# Minibinder swaps against a bacterial lipoyl-binding domain-containing protein

The target is a bacterial lipoyl-binding domain-containing protein.

Target sequence: MTVEEIHYKRSRFSTRLLENRLYTAGHSWLEHEEDDLWRIGFTKFAVRMLGEIVELGYETSTGAKVETGQVIGWTEGFKAVTDIFSPLTGRFEGFNPAVEGQVTLLTSDPYGKGWLFKIRGRPGEDCLDVQGYVTLLDTTIDKMLGQRHE

Starting binder sequence: PRLSPSEVKEEVKKIAEEFKDELNIKSIRFQMDPDGDGGTVIKAKIEDEEGERLFVFIYFGSDDRIKLVKHYARNKEKFKELLKKILDFLKSQ

The two are predicted to dock like this:
């Protein structure tokens, strides 16, 4: 299986992005696995904004129905705390057990071993392809830079 | 004169301590980290005996002015009055 990457850089932020994934405005990625099963994780940008991630809290369990936009957990970093929102409507298929034992995977390998959870269902209509996410990053980073000139 | 980041931290701590008995607060912890070009972020973590948490993040620019405040609590109602007093103080800076 060939996975094509693009390399994104703007200001002091750089990352790889995977062309075959979907993305959200909340800075998560979705990777199709099989049938209607999707794997979800944080982008590098999300990890950078949270700082080093230190803890997760879980508010759903395997087999539960979830809807796009539903809060299913939370994450604590050194710089922020945020809710984890489901990007799909469907059934929750579990959290990544490797992350439960080693939360630092979210920071060290966010696109790989640091995936968060799986959902069997369909992505919400607001999911972005890689080019849409690049546009979102451009806008977000430019806004942050404009605030620093003040 | 305007308070320094360290003095802002100490005042937030005092405010949280006023609620210690009422909210059954177990710990009040602070962490200070760099943010951007010469800025600072202070993270306040206020936790009760049952594990309920209030987080307040105070972002300072390089001029030590408060640029942004973020906060998070799952149990917003429990921390409503405490958070209001903290935010009122921060707005006065």
């Amino acid at each position: 299986m060939t996975v094509e990457e693009i390399h994104y850089k703007r200001s002091r932020f750089s990352t790889r992005l995977l062309e075959n994934r979907l993305y959200t405005a909340g800075h998560s990625w979705l990777e199709h696995e099989e049938d209607d099963l999707w794997r979800i994780g944080f982008t590098k940008f999300a990890v950078r904004m949270l700082g080093e991630i230190v803890e997760l809290g879980y508010e759903t369990s395997t087999g539960a129905k979830v809807e796009t936009g539903q809060v299913i957990g939370w994450t604590e970093g050194f710089k922020a705390v945020t809710d984890i929102f489901s990007p799909l409507t469907g059934r929750f298929e579990g959290f990544n057990p490797a992350v439960e034992g080693q939360v630092t995977l979210l920071t060290s390998d966010p696109y790989g071993k640091g995936w968060l959870f799986k959902i069997r269902g369909r992505p919400g209509e607001d999911c972005l392809d890689v080019q849409g996410y690049v546009t979102l990053l451009d806008t977000t980073i430019d806004k942050m830079l404009g605030q620093r000139h003040e | 004169p305007r308070l320094s980041p360290s003095e802002v931290k100490e005042e937030v701590k005092k405010i949280a301590e006023e609620f210690k008995d009422e909210l059954n607060i177990k710990s009040i912890r602070f962490q200070m980290d760099p943010d951007g070009d010469g800025g600072t972020v202070i993270k306040a973590k206020i936790e009760d005996e049952e594990g309920e948490r209030l987080f307040v993040f105070i972002y300072f620019g390089s001029d030590d002015r408060i640029k942004l405040v973020k906060h998070y609590a799952r149990n917003k109602e429990k921390f409503k009055e405490l958070l209001k007093k903290i935010l009122d103080f921060l707005k006065s800076q």

Every structure and binding outcome described here comes from computational prediction, and none has been measured.

## The binder's third strand

The first mutant, Y59F, likely binds more tightly than the starting design, according to the prediction. On strand 3, the binder's Y59 hydrogen-bonds to the backbone of target K79, whereas F59 rests against that lysine. Losing the hydroxyl sacrifices the hydrogen bond, so a plain nonpolar ring appears to suit this spot better. This mutant becomes the working design.

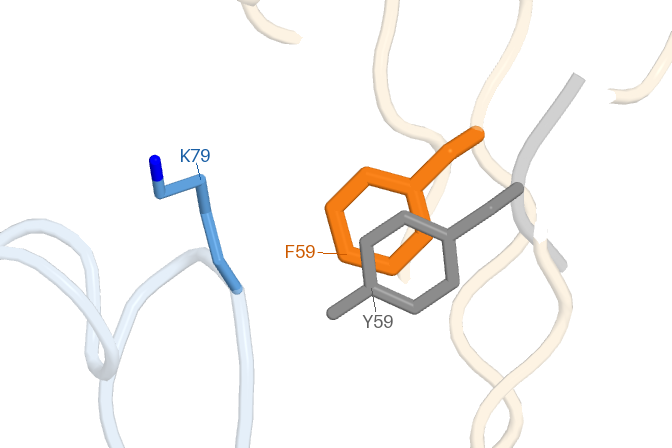
Y59F beside target K79, with the old side chain in gray, the new one in orange and the target in blue. These views use one predicted model apiece and draw its polar contacts as dashes; only those that persist from model to model count as bonds in the text.

Relative to the working design, F55N gives a far poorer predicted binder. The F55 ring on strand 3 lies against target E76 and V81, while the small, polar asparagine only grazes target W74. The binder shifts, and its D35 loses a salt bridge to target K79, suggesting that the ring helps seat the whole sheet. F55 stays.

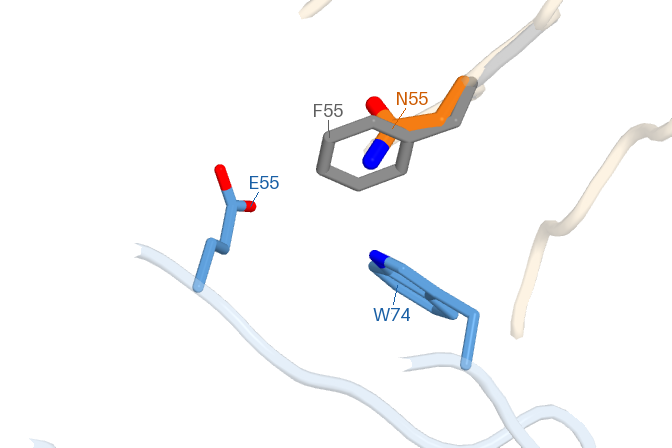
F55N near target E55 and W74, with the old binder laid onto the new pose.

My read on F55L is a probable loss in predicted affinity. Leucine still touches target E76 and V81. Elsewhere, binder R53 gains a salt bridge to target E76, while binder D35 loses its link to target K79. Being hydrophobic seems insufficient here, perhaps because a flat ring covers the surface better than a branched chain.

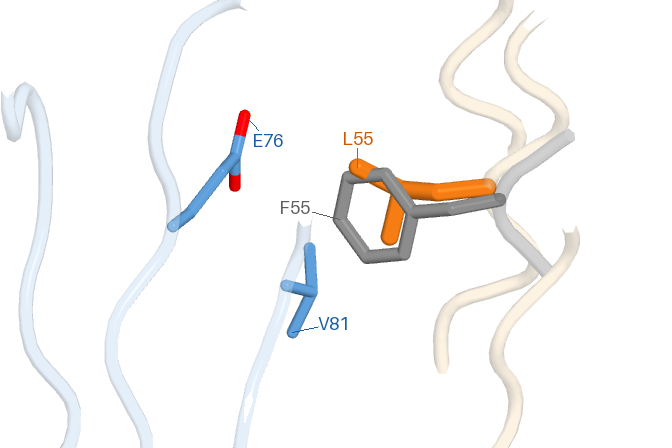
F55L with target E76 and V81.

## Across the face of the sheet

For the mutant combining K43Y and F59Q, the computed strength of binding shrinks sharply. In the working design, K43 on strand 2 forms a salt bridge with target E76 and a hydrogen bond to the backbone of target G77, while F59 meets target K79. The mutant cannot be placed reliably on the target. It gives up a positive charge and a nonpolar contact together, so neither swap can take the blame alone.

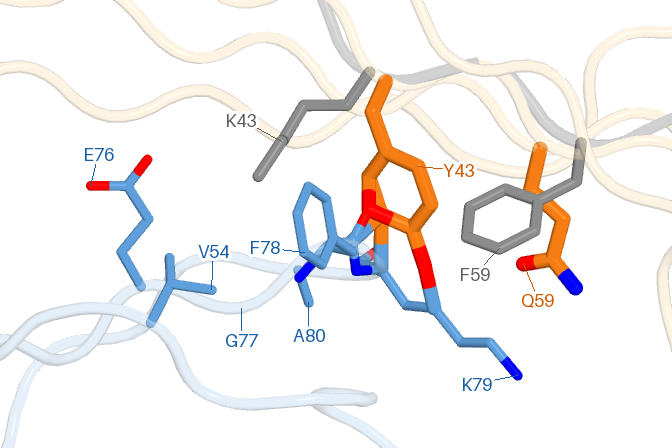
K43Y and F59Q with target V54 and the stretch from E76 to A80.

With Y72R, the modelled binder is likely much looser than the working design. Y72 on strand 4 lies against target V81 and D83 and hydrogen-bonds to the latter. Arginine could in principle pair with that aspartate, but no dependable bound arrangement emerges. A flexible, charged chain apparently cannot replace a rigid ring with a polar tip.

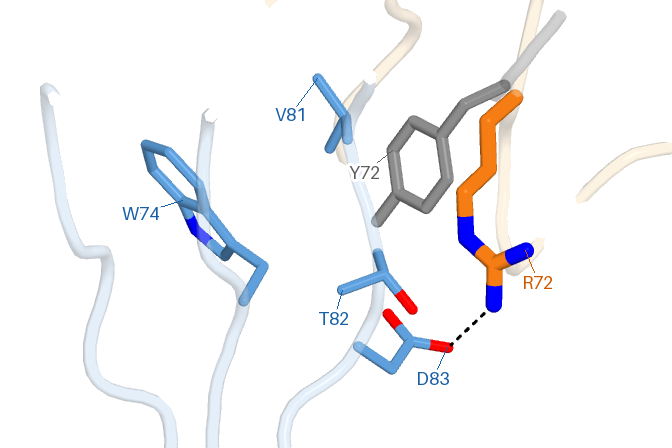
Y72R with target W74, V81, T82 and D83.

Compared with the working design, V41W plus F57Q makes a much poorer binder in the prediction. V41 on strand 2 only brushes target F78 and K79, whereas F57 on strand 3 fits along target F78, K79, A80 and V81. Where the mutant would sit is uncertain. Tryptophan may crowd the target loop, glutamine may leave it poorly covered, or both.

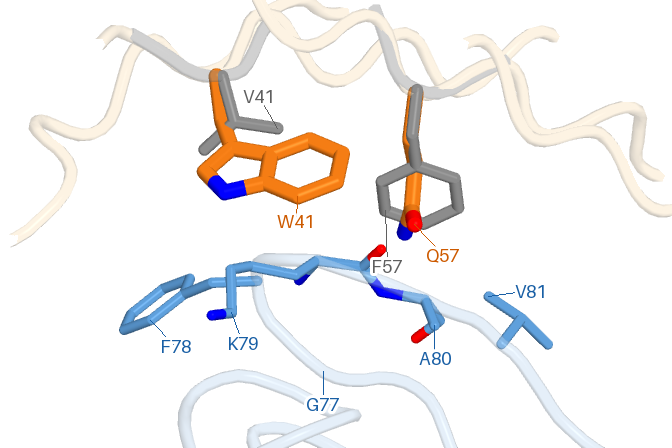
V41W and F57Q near target G77 through V81, with the mutant laid onto the earlier design's pose.

I read the prediction for K43S as a probable loss in affinity. Serine makes no lasting contact with the target, so the lysine's salt bridge to target E76 and hydrogen bond to target G77 both go. This single swap suggests that binder position 43 needs reach and a positive charge.

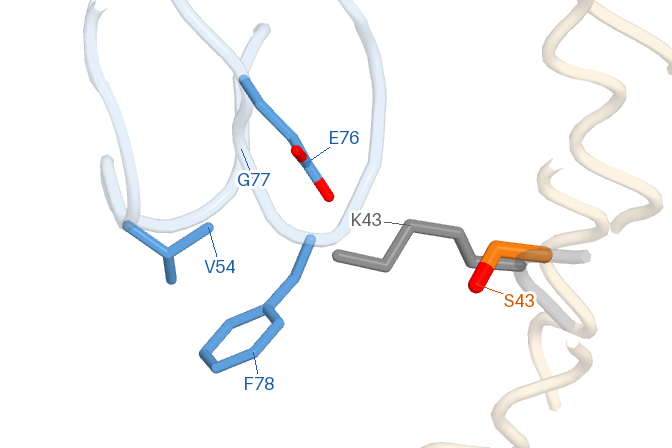
K43S with target V54, E76, G77 and F78.

## Around the target's F78 and K79 loop

For the D37P and K43E mutant, expected binding strength drops steeply. Binder D37, in a loop, has only a glancing contact with target R12 beforehand, and the mutant yields no trustworthy complex. Glutamate at binder position 43 would face the like-charged target E76, which makes repulsion plausible. Proline could also distort the binder's loop, and the effects cannot be separated.

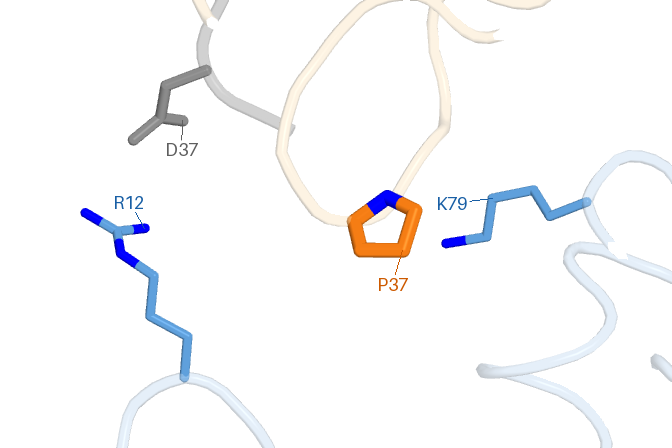
D37P near target R12 and K79, with the mutant laid onto the earlier design's pose.

D35Y is predicted to leave the binder looser than the working design. D35 on strand 1 forms a salt bridge with target K79, while tyrosine merely skims target F78 and K79. Despite some new contacts elsewhere, binder K43 loses its salt bridge to target E76, and binder F57 parts from target F78. A small acid seems a better match here than a bulky neutral ring.

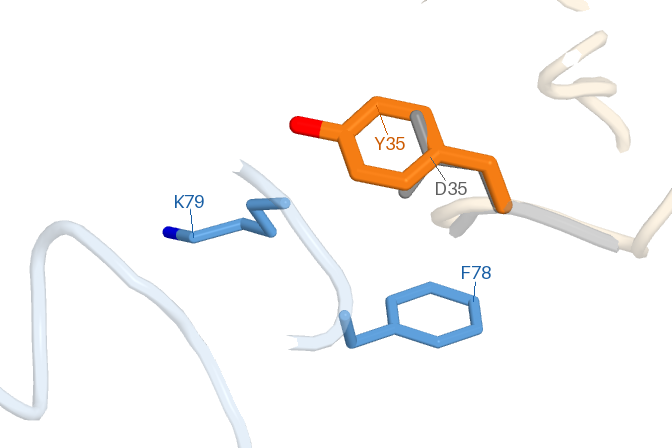
D35Y near target F78 and K79, with the old binder laid onto the new pose.

Relative to the working design, F57L makes a poorer modelled binder. Phenylalanine spans target F78 through V81, but leucine reaches only target K79. Since both side chains are nonpolar, the ring's size and shape probably account for the difference.

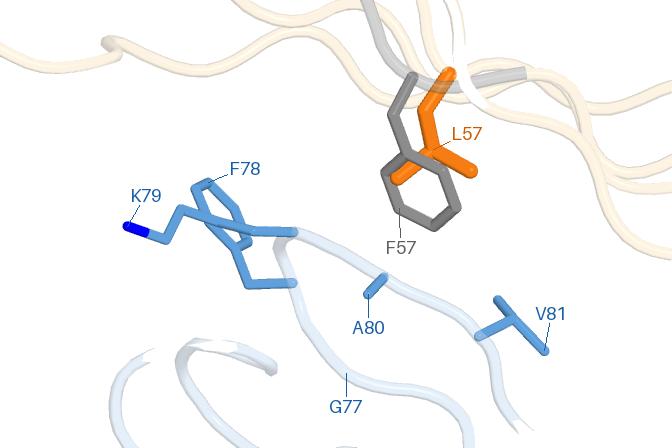
F57L with target G77 through V81.

My read on D33G is a probable gain in computed affinity. This strand 1 position hardly touches target F78 before or after the swap. Its neighbours change, however: binder V41 now settles against target F78, and binder K43 against target E76 and F78. Removing a charged side chain beside the target's aromatic ring may let the surfaces close up. D33G joins Y59F in the working design.

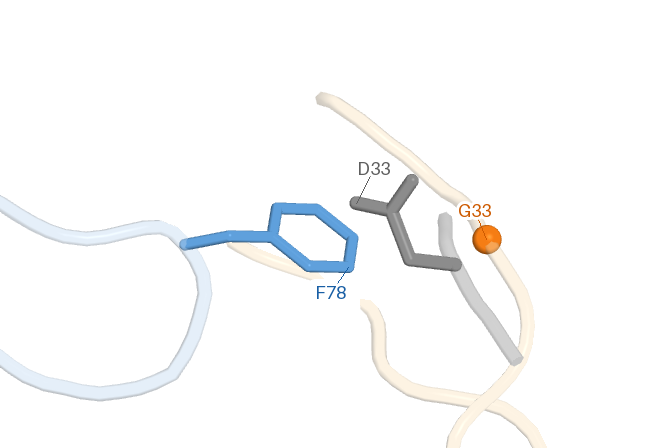
D33G beside target F78.

## The binder's loops and neighbouring strands

For the D37L mutant, predicted binding strength stays about the same. In the working design, D37 has no stable partner on the target, and leucine only brushes target R12 and R148. Binder D35 trades its salt bridge with target K79 for a backbone hydrogen bond, among other gains and losses that may cancel. The working design is unchanged.

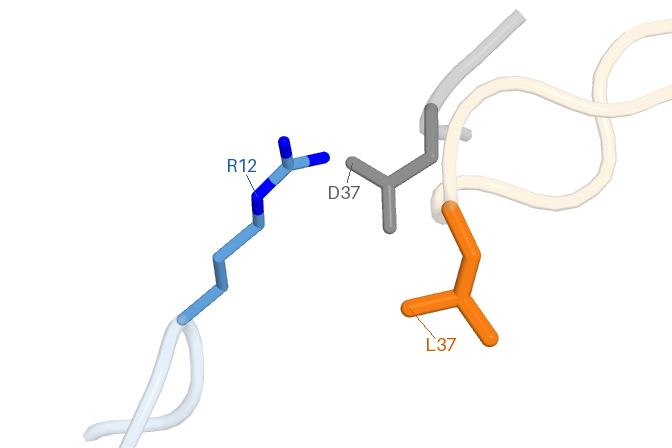
D37L near target R12, with the old binder laid onto the new pose.

With F55I and R74S together, the binder is predicted to be far looser than the working design. Isoleucine keeps the ring's contact with target E76 but misses target V81. Serine gives up the salt bridges that the loop residue R74 makes to target E59 and D83, and binder Y72 also loses its hold on D83. Both sites lose contacts, and either swap could contribute.

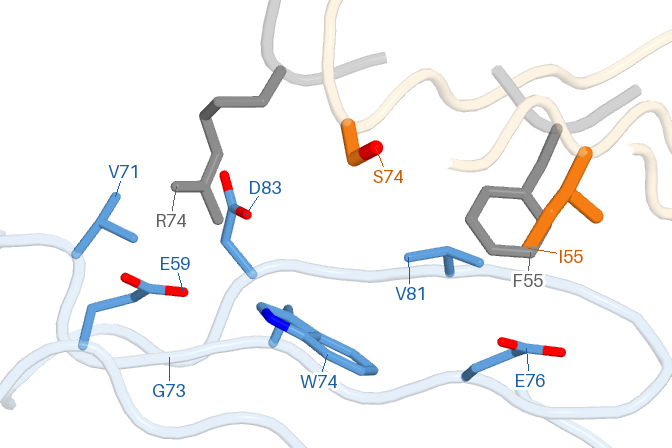
F55I and R74S with target residues including E59, E76, V81 and D83.

Relative to the working design, G36D plus D37L makes a better predicted binder. Neither loop position holds the target steadily beforehand. Now D36 forms salt bridges with target R48 and K79, L37 leans on target M49, and binder D35 gains a salt bridge to target R148. An extra acid plausibly suits this positively charged patch. Because D37L alone makes little difference, G36D appears necessary for the gain, though it may work partly by positioning the leucine. Both swaps are carried forward.

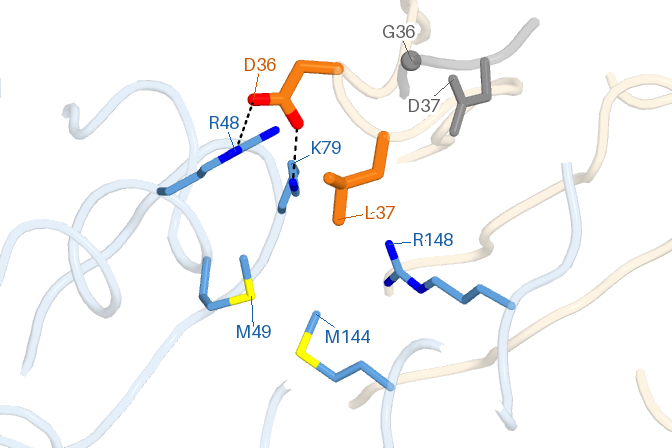
G36D and D37L near target R48, M49, K79, M144 and R148, with the old binder laid onto the new pose.

## Facing the target's V81 and D83 strand

I read Y72L as a probable large loss in modelled affinity. Leucine still touches target V81 but neither lies against target D83 nor hydrogen-bonds to it. Taken with Y72R, this suggests that tyrosine's value comes from combining a broad ring with a well-placed hydroxyl.

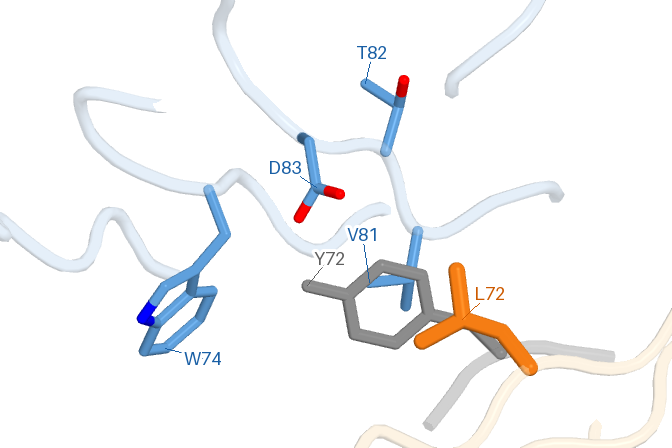
Y72L with target W74, V81, T82 and D83.

For the R74K mutant, the expected strength of binding persists. Lysine keeps the salt bridge to target E59 and lacks arginine's bridge to target D83. The latter therefore looks dispensable, at least while a positive side chain still reaches E59. The working design retains R74.

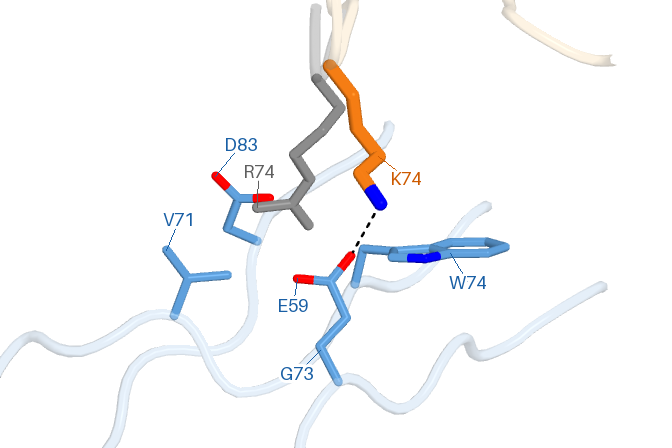
R74K with target E59, V71, G73, W74 and D83.

F55S likely leaves the binder looser than the working design, by the prediction. Serine scarcely reaches target V81 and loses the ring's contact with target E76, again pointing to a need for a large nonpolar surface. The penalty is milder than for asparagine, but those mutants come from different working designs, so they do not rank the two side chains directly.

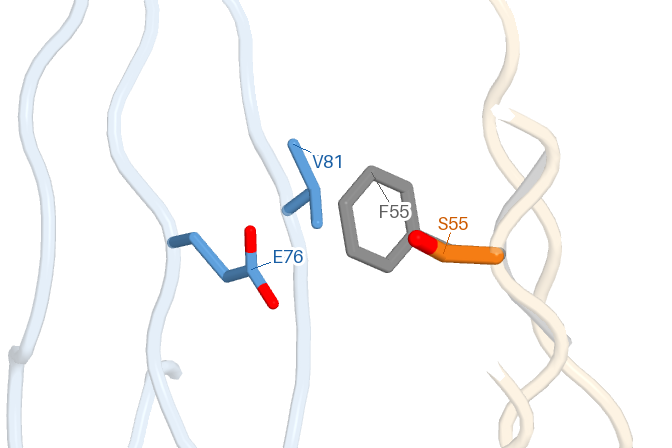
F55S with target E76 and V81.

## The whole interface

The best design overall carries D33G, G36D, D37L and Y59F. It is predicted to bind far better than the start, with a confidently modelled interface.

Final binder sequence: PRLSPSEVKEEVKKIAEEFKDELNIKSIRFQMGPDDLGGTVIKAKIEDEEGERLFVFIFFGSDDRIKLVKHYARNKEKFKELLKKILDFLKSQ

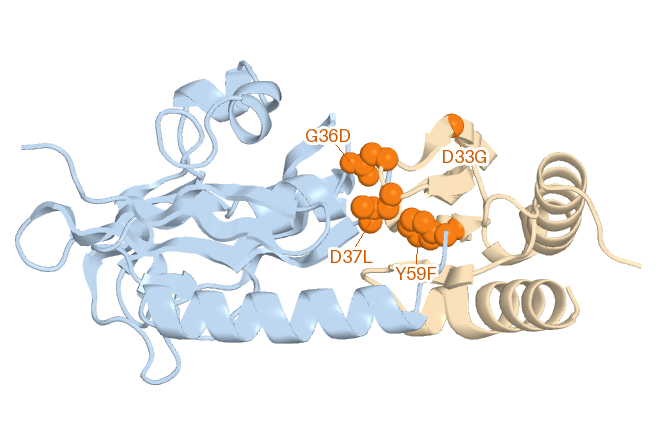
The final complex, with the target in pale blue, the binder in pale orange and side chains that differ from the start as orange spheres.

The predictions favor an aromatic centre on the binder's sheet: F55 against target E76 and V81, F57 along target F78 through V81, and Y72 touching target V81 and hydrogen-bonding to target D83. Beside the target's F78 and K79 loop, they prefer phenylalanine to tyrosine at binder position 59, and glycine to aspartate at 33.

Around that centre, they favor complementary charges. Long positive side chains face the target's acids, with binder K43 at target E76 and either arginine or lysine at binder position 74 near target E59. Binder D35 and D36 meet the basic patch of target R48, K79 and R148, with binder L37 alongside on target M49.

The swaps to avoid, by these predictions, are those that replace the rings at binder positions 55, 57 or 72 with nonaromatic side chains, even leucine, and those that strip the charge from binder K43 or D35.